# Fitting a nanobody to IspH

The target is IspH (UniProt B3QQE0), a bacterial enzyme that makes isoprenoid precursors. The site of interest is built mostly from loops and helices, with a mix of charged, polar and hydrophobic side chains.

Target sequence: MKINLDRTSSGFCIGVQGTIHVAEEKLNQSGELYCLGDVVHNEVEVKRLEALGMETIDIPAFEELRDAEVLIRAHGEPPSTYETARRNNLAITDTTCPVVAKLQKTAKMLHQLGYQVIIYGKKIHPEVIGINGQCNDEGVVIKHPDLSDEAEIAPLDLGRKTALISQTTMDVPGFYELKKNLEKLFAEHGHRNPGTKSGEWMAVRDIDITSEKTGGRAMPELVYKDTICRQVSSRNGKLRDFALANDCIVFAAGRKSSNGQVLYSICKDANPHSYFIEDVDEIQPEWFVGENGKPVESVGICGATSTPMWLLEKVANYIGKTFGDDSGNPDA

Starting nanobody: EVQLVESGGGVVQPGRSLRLSCAASGFTFDDYAMHWVRQAPGKGLEWIGNIYYSGSTFYNPSLKSLVTISRDDSTNTLYLQMNSLRAEDTAIYYCARGLYEWDSFDYWGKGTLVTVSS

This is the structural model for those sequences.
Amino acid sequence: MKINLDRTSSGFCIGVQGTIHVAEEKLNQSGELYCLGDVVHNEVEVKRLEALGMETIDIPAFEELRDAEVLIRAHGEPPSTYETARRNNLAITDTTCPVVAKLQKTAKMLHQLGYQVIIYGKKIHPEVIGINGQCNDEGVVIKHPDLSDEAEIAPLDLGRKTALISQTTMDVPGFYELKKNLEKLFAEHGHRNPGTKSGEWMAVRDIDITSEKTGGRAMPELVYKDTICRQVSSRNGKLRDFALANDCIVFAAGRKSSNGQVLYSICKDANPHSYFIEDVDEIQPEWFVGENGKPVESVGICGATSTPMWLLEKVANYIGKTFGDDSGNPDA
Amino acid sequence: EVQLVESGGGVVQPGRSLRLSCAASGFTFDDYAMHWVRQAPGKGLEWIGNIYYSGSTFYNPSLKSLVTISRDDSTNTLYLQMNSLRAEDTAIYYCARGLYEWDSFDYWGKGTLVTVSS
């Protein structure tokens, strides 16, 4: 029985994995680390890091903190957070995800070029607070793509050159619905990019923004950049392929994990011999017996974006030790 | 206090349709993705699908031809339309609030029982 561990499509994204690694290194060095907000959306992992000496703090506690080390988590912080840290003599370990950091830079540069920045996102979300902080809090945040919320659109200046970007975790269909509705709204106000029949906005890339040109010409009045991160959504296809490649699947996640439930449904659809566990004590020996009474030839082990890799490794070792060591990886 | 109250369950004949409702209170409803989850007798939880605050929906691939999720943000109500019901659809149906788009469910309703029986 061969045991295959999905190291590429399971577990935390690269940004969150990097944050955890940095936190572990700091805790191993000093035994103390403050984290502004929950480091990761996994209570087991947070508790593990707290046992190593991490303390999770909120904004009020951060504002009172002096002469300490604080970790900035993957979704980043506005400039005012870094200013408070400097004032309070705090050592910042900044693990802002590279995708979020790039988006913050994009928002800042668009604002400096004189664009009215529209942010597709939730106004109270920490990522959006950080992005809008780069725009001196002058960004227009819209979460309803149909423009049905008058309070959201009231700040819009329809005659101003304008750029649309998104919080990295928003849905793609909503972003493009918003883009089309904004194109219509601006066109009805008489504002269109020169040479467009339908009033379409131009897609721009980071290189266009930094050069202030598209195709050797100045950037047009109305632009957008699809800043939605697809690292998580690209996992669906890879996970499906993994599930198809194995005789049975053991999927590890918390039952209350929304991503866990979504991703498990993809596994189960691809391979009906998929089984959900929270930990090794839920594993049943009959899962590894084929219809002919022989052991299955392969077992795939995977999990959600919130499932730590050490848990998946624990599951692999347990199955190898307990049910079929001649077909699996050796005990570590 | 966050509350999620499911209604619309009951006994229904095979082949019929049923619409469930979830009344939400105690939070800003249109800031959250909302989910439907069910549990058949003696079985584990089965995710049915979700709906984002944008109106975008995602479904369990095994169920997507049978269900439709919608929301009415003006009445703080989540809906589940189920069609062509079968005995295996007998379950307790829960609505749940998603904490962030890709995080955990932080609040659940008490559920509403649907029994598909002739």

Every structure and binding outcome here is computed, and nothing has been measured. Residues are numbered sequentially along each chain, not by an antibody scheme. Each mutant is compared with the parent, the best design so far. The first parent has no reliably predicted position on the target.

## 1. D30E/Y52H/Y53M/S54W

Problem: What happens when D30E/Y52H/Y53M/S54W changes the binding loops CDR1 and CDR2?

Solution: The prediction stays just as poor. Lengthening an acid and rearranging the aromatics yields no dependable pose, so there are no contacts to interpret. The parent stays.

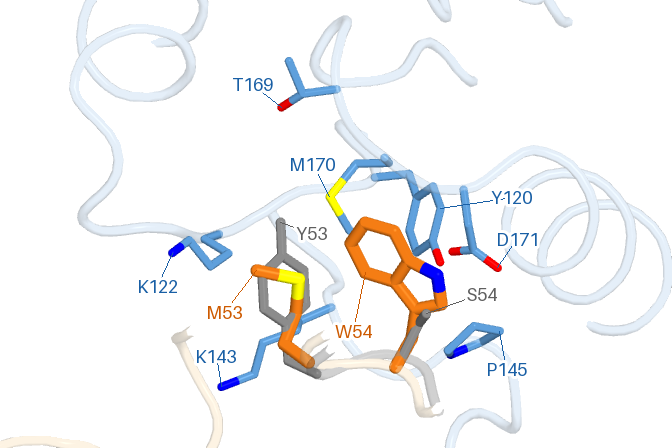
Binder S54W and Y53M near target K122, K143 and M170, with old side chains gray, new ones orange and target residues blue. In every panel, a dashed line is a polar contact in that particular model; the text goes by what most predictions agree on, which may be fewer bonds.

## 2. D30R/H35S/D103N/S104E

Problem: Does redistributing charge across CDR1 and CDR3 with D30R/H35S/D103N/S104E matter?

Solution: This mutant fares as poorly as the parent in the prediction. Its placement is still uncertain, and the mutations are dropped.

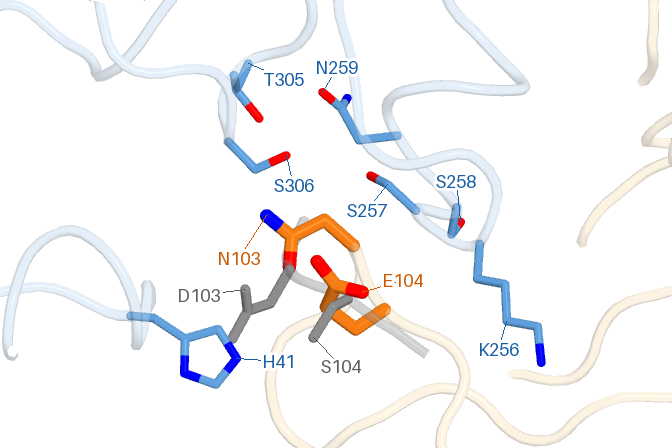
Binder D103N and S104E near target H41, K256, S258 and S306.

## 3. Y53W/G98V/L99Y/Y100L/W102G

Problem: What does Y53W/G98V/L99Y/Y100L/W102G do by enlarging a CDR2 ring and reshaping CDR3?

Solution: It comes out far ahead in the prediction and becomes the parent. The nanobody now has a defined pose, with its W53 against target K122, K143 and M170. A broad indole ring suits methionine and the hydrocarbon stems of lysines.

In CDR3, Y99 makes a backbone hydrogen bond to target K122 and rests on target I124, while binder L100 meets target H125. Binder V98 and G102 only graze the surface. Removing the bulky W102 may let the loop settle, but no single mutation can take the credit.

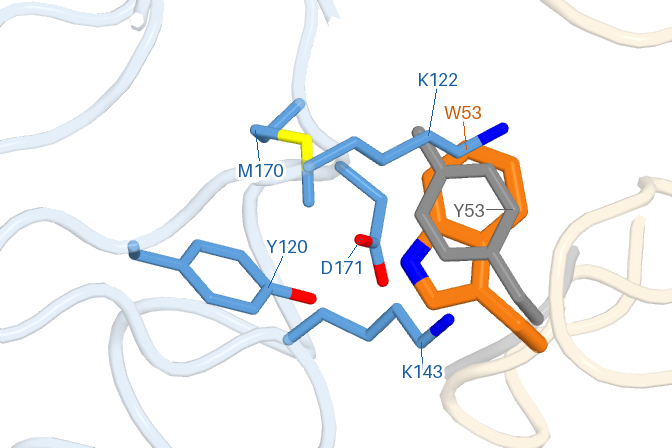
Binder Y53W among target Y120, K122, K143, M170 and D171.

## 4. A33D/Y99E/S104E

Problem: How do the three added acids of A33D/Y99E/S104E fare?

Solution: The prediction is about level, so the parent stays. Binder E99 gives up the tyrosine's contacts with target K122 and I124, and binder D33 only brushes that lysine. Binder E104 lies against target K256, which serine scarcely reached, while CDR2 loses contacts with target P145 and D171. The gains and losses may cancel.

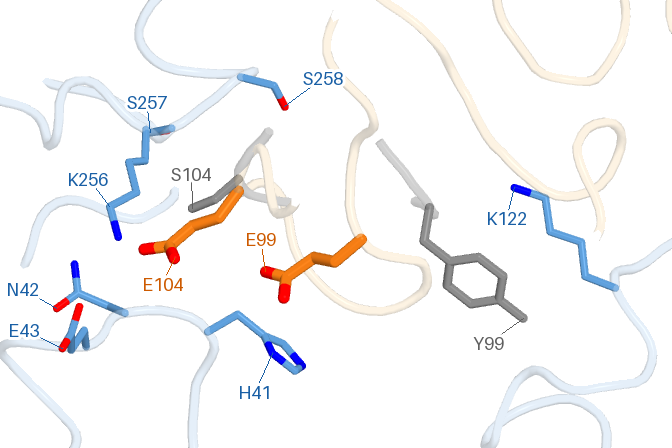
Binder S104E and Y99E near target H41, K122 and K256.

## 5. T28R/L100I/S104E

Problem: What if S104E has different partners, in T28R/L100I/S104E?

Solution: Little change is expected, and the mutant is set aside. Binder R28 gains a salt bridge to target D149 but sits near the positive target K143, a possible offset. Binder I100 trades target H125 for K122 and I124, and binder E104 leans on target H41 and K256.

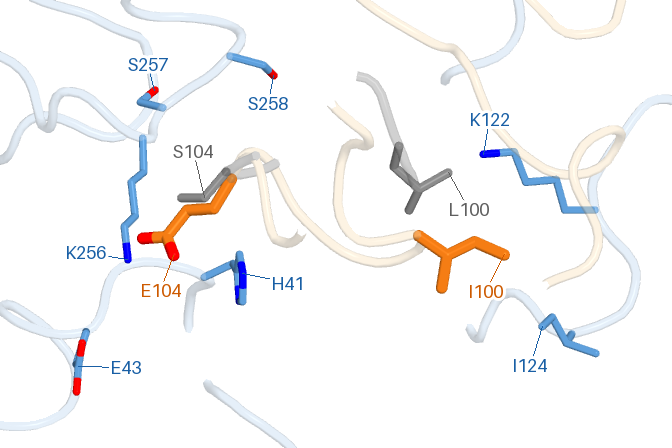
Binder S104E and L100I near target H41, K122, I124 and K256.

## 6. A33D/L100I/S104E

Problem: Where does the combination A33D/L100I/S104E land?

Solution: It edges slightly ahead in the prediction and is carried forward. Binder I100 touches target I124 instead of H125. The pose shifts, letting binder H35 hydrogen bond to target S258 and binder W47 meet target S265, as CDR2 loses contacts with target P145 and D171.

The new acids explain little, since binder D33 has no stable partner and E104 lies near the like-charged target E43. The small gain may come from the overall repositioning.

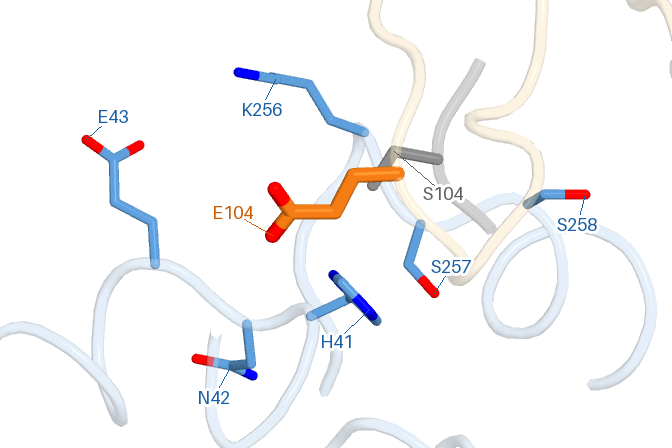
Binder S104E near target H41, E43 and K256.

## 7. D103S

Problem: What follows when D103S swaps a CDR3 acid for a small hydroxyl side chain?

Solution: The swap is expected to hurt badly and is not kept. Binder D103 nestles against target S257, S258, N259 and S306, hydrogen bonding to S257, S306 and the backbone of S258 and N259. Serine makes backbone bonds with target S258 and N259 but loses the packing and the bonds to S257 and S306.

Aspartate can accept several hydrogen bonds at once, and serine is probably too short to replace it. A new salt bridge from binder D33 to target K122 does not compensate.

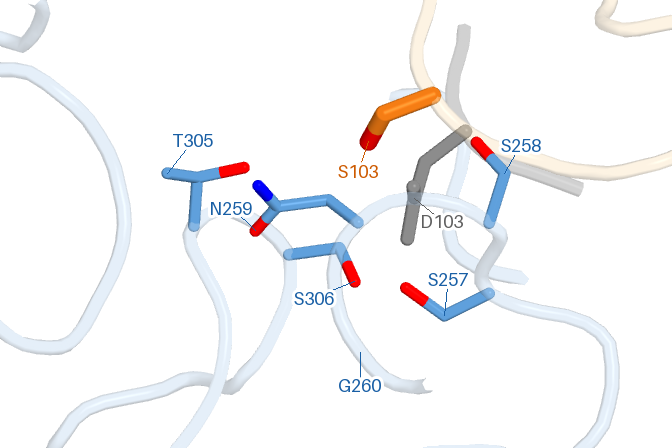
Binder D103S beside target S257, S258, N259 and S306.

## 8. D33A/Y99D

Problem: Does moving an acid from CDR1 to CDR3 with D33A/Y99D change anything?

Solution: The prediction is roughly a tie, leaving the parent in place. Binder D99 loses the tyrosine's contact with target H41, and binder position 33 has no lasting contact either way. The pose shifts too, but the tyrosine appears dispensable.

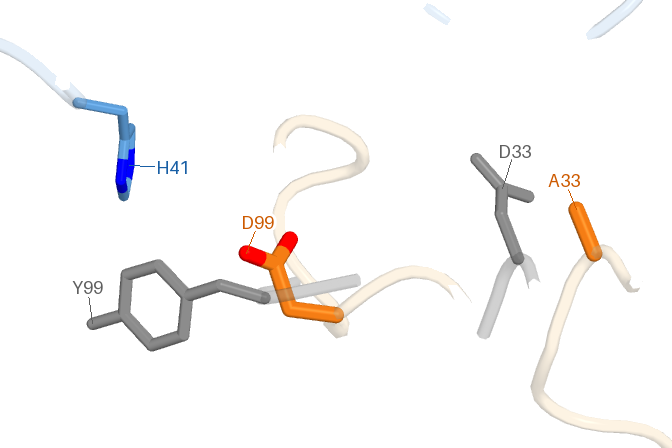
Binder Y99D and D33A, shown with target H41.

## 9. Y99H

Problem: How does a smaller ring do at the same position, in Y99H?

Solution: Histidine is expected to help, and this mutant becomes the parent. Binder Y99 rests against target H41, whereas H99 only skims it, so the contacts do not explain the gain. A compact polar ring may simply sit more easily in the loop.

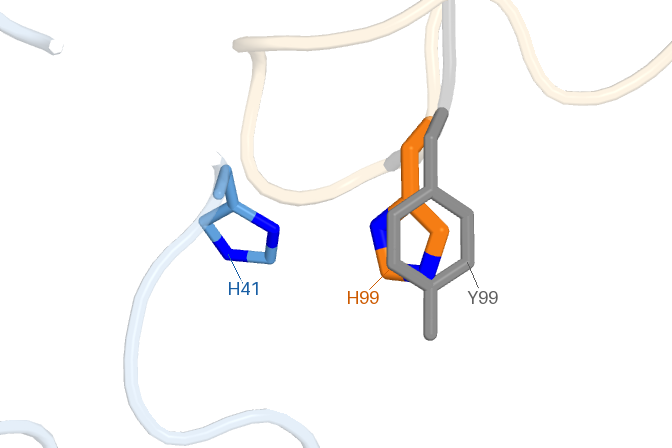
Binder Y99H beside target H41.

## 10. D33A/Y52R/I100L

Problem: What comes of changing all three loops with D33A/Y52R/I100L?

Solution: The mutant falls slightly behind in the prediction and is dropped. Binder R52 reaches target D171, where tyrosine only grazed target V262, and binder A33 loses a faint contact with target K122. Binder L100 keeps target I124 and adds K122 and H125. Elsewhere, binder Y32 leaves target I124 and binder H35 loses its bond to target S258, which may outweigh the additions.

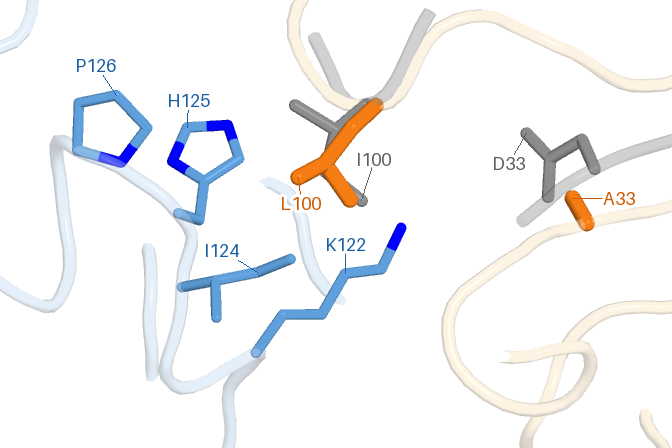
Binder I100L and D33A with target K122, I124, H125 and P126.

## 11. Y52R/I100L/F105W

Problem: What about Y52R/I100L/F105W, which includes a larger CDR3 aromatic?

Solution: This set is expected to hurt, so the parent stands. Binder W105 keeps phenylalanine's contacts with target K256 and S258 and adds Q261. Binder L100 adds target H125, while binder R52 hardly reaches target T169. Against that extra packing, the binder loses the H35 bond to target S258, the Y32 contact with target I124 and the P61 contact with target K268.

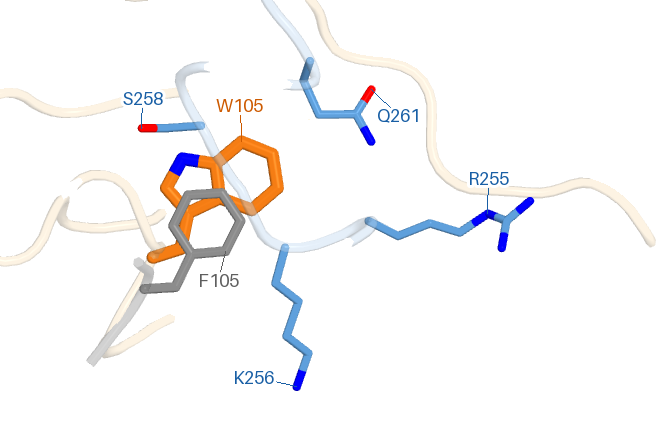
Binder F105W near target R255, K256, S258 and Q261.

## 12. Y52K/I100L

Problem: How does lysine in CDR2 fare, as part of Y52K/I100L?

Solution: The pair comes out behind in the prediction and is discarded. Binder K52 finds no consistent partner, and binder L100 again adds target H125. Once more, binder H35 loses its bond to target S258 and binder P61 leaves target K268, suggesting a less favorable seating.

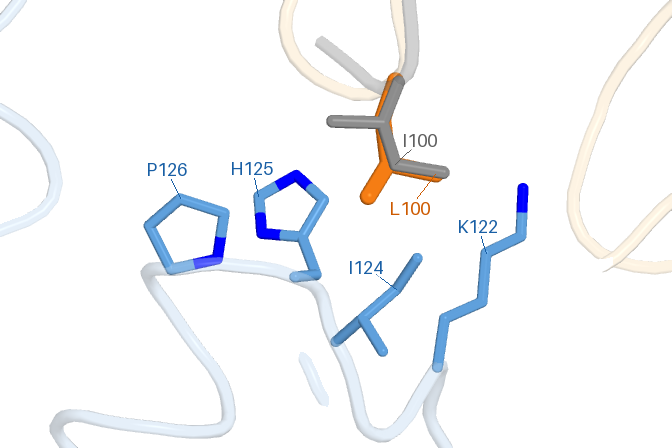
Binder I100L beside target K122, I124, H125 and P126.

## 13. Y52R/V98T/I100L

Problem: What is the effect of Y52R/V98T/I100L, which brings a hydroxyl into CDR3?

Solution: The prediction puts it behind the parent, which is retained. Binder T98 touches target S258 as valine did and adds a hydrogen bond, but binder H35 loses its own bond to that serine. Binder L100 gains target H125, and binder R52 has no steady contact. Every mutant with a basic residue at binder position 52 also carries I100L, so their effects cannot be separated.

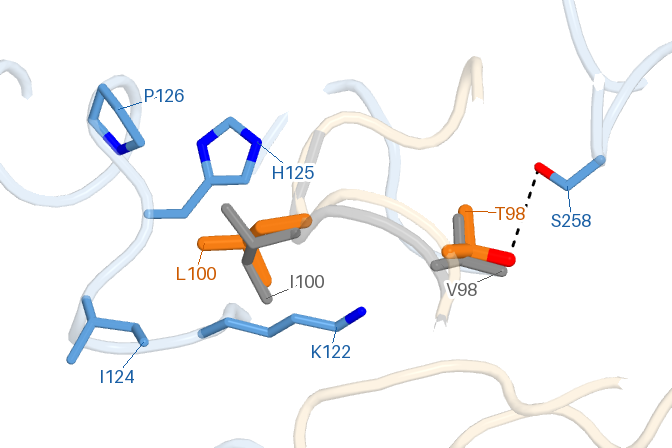
Binder I100L and V98T near target I124, H125 and S258.

## 14. T28R/D33A

Problem: Does a more positive CDR1, through T28R/D33A, make a difference?

Solution: Essentially none is predicted, and the parent stays. Binder R28 puts a positive charge near target K143, which threonine only brushed, and binder A33 loses a light touch on target K122. New CDR2 contacts with target Y120, P145 and D171 may balance those lost by binder D31, Y32 and H35.

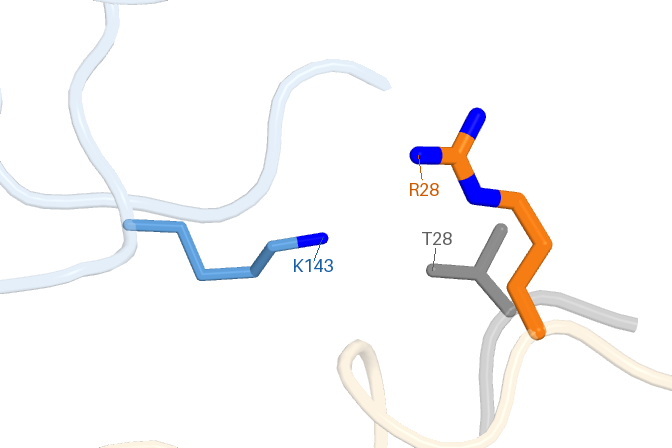
Binder T28R beside target K143.

## What the target wants

The best design is mutant 9, which carries A33D/Y53W/G98V/L99H/Y100I/W102G/S104E relative to the start. It comes out far ahead of that start in the prediction, with a confidently modelled interface.

Final nanobody: EVQLVESGGGVVQPGRSLRLSCAASGFTFDDYDMHWVRQAPGKGLEWIGNIYWSGSTFYNPSLKSLVTISRDDSTNTLYLQMNSLRAEDTAIYYCARVHIEGDEFDYWGKGTLVTVSS

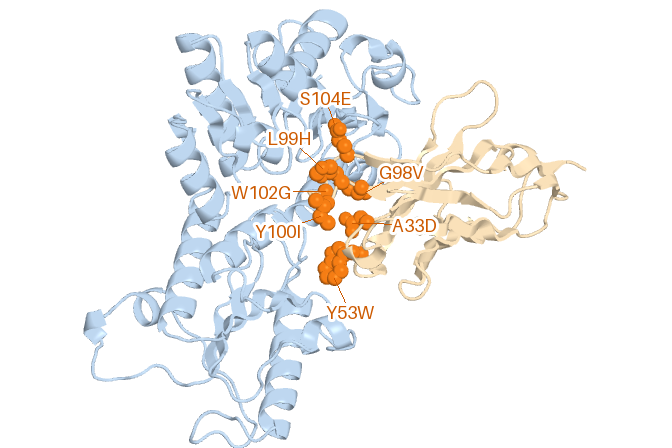
The final complex, with the target pale blue, the binder pale orange and side chains that differ from the start as orange spheres.

The predictions favor a binder that grips the target loop around S258. The clearest preference is for aspartate at binder position 103. Around it, binder V98 and F105 supply hydrophobic packing, F105 bonds to the backbone of target K256, and binder H35 hydrogen bonds to target S258. Histidine is favored over tyrosine at binder position 99, despite little direct contact.

Other preferences rest on modelled contacts rather than isolated mutations. The binder's aromatic W53 covers target K122, K143 and M170, and its Y32 and I100 meet the hydrophobic target I124. Binder acids D30 and D31 pair with target K143, and binder E101 with target R73. Along the target helix from Q261 to D269, binder W47, F58 and P61 provide packing, and binder K64 adds a salt bridge.

The predictions disfavor shortening binder D103 to serine, or combining a basic residue at position 52 with leucine at 100. Mutants with arginine at binder position 28, near target K143, show no gain. Extra contacts at one residue are no sure benefit when others are lost across the interface.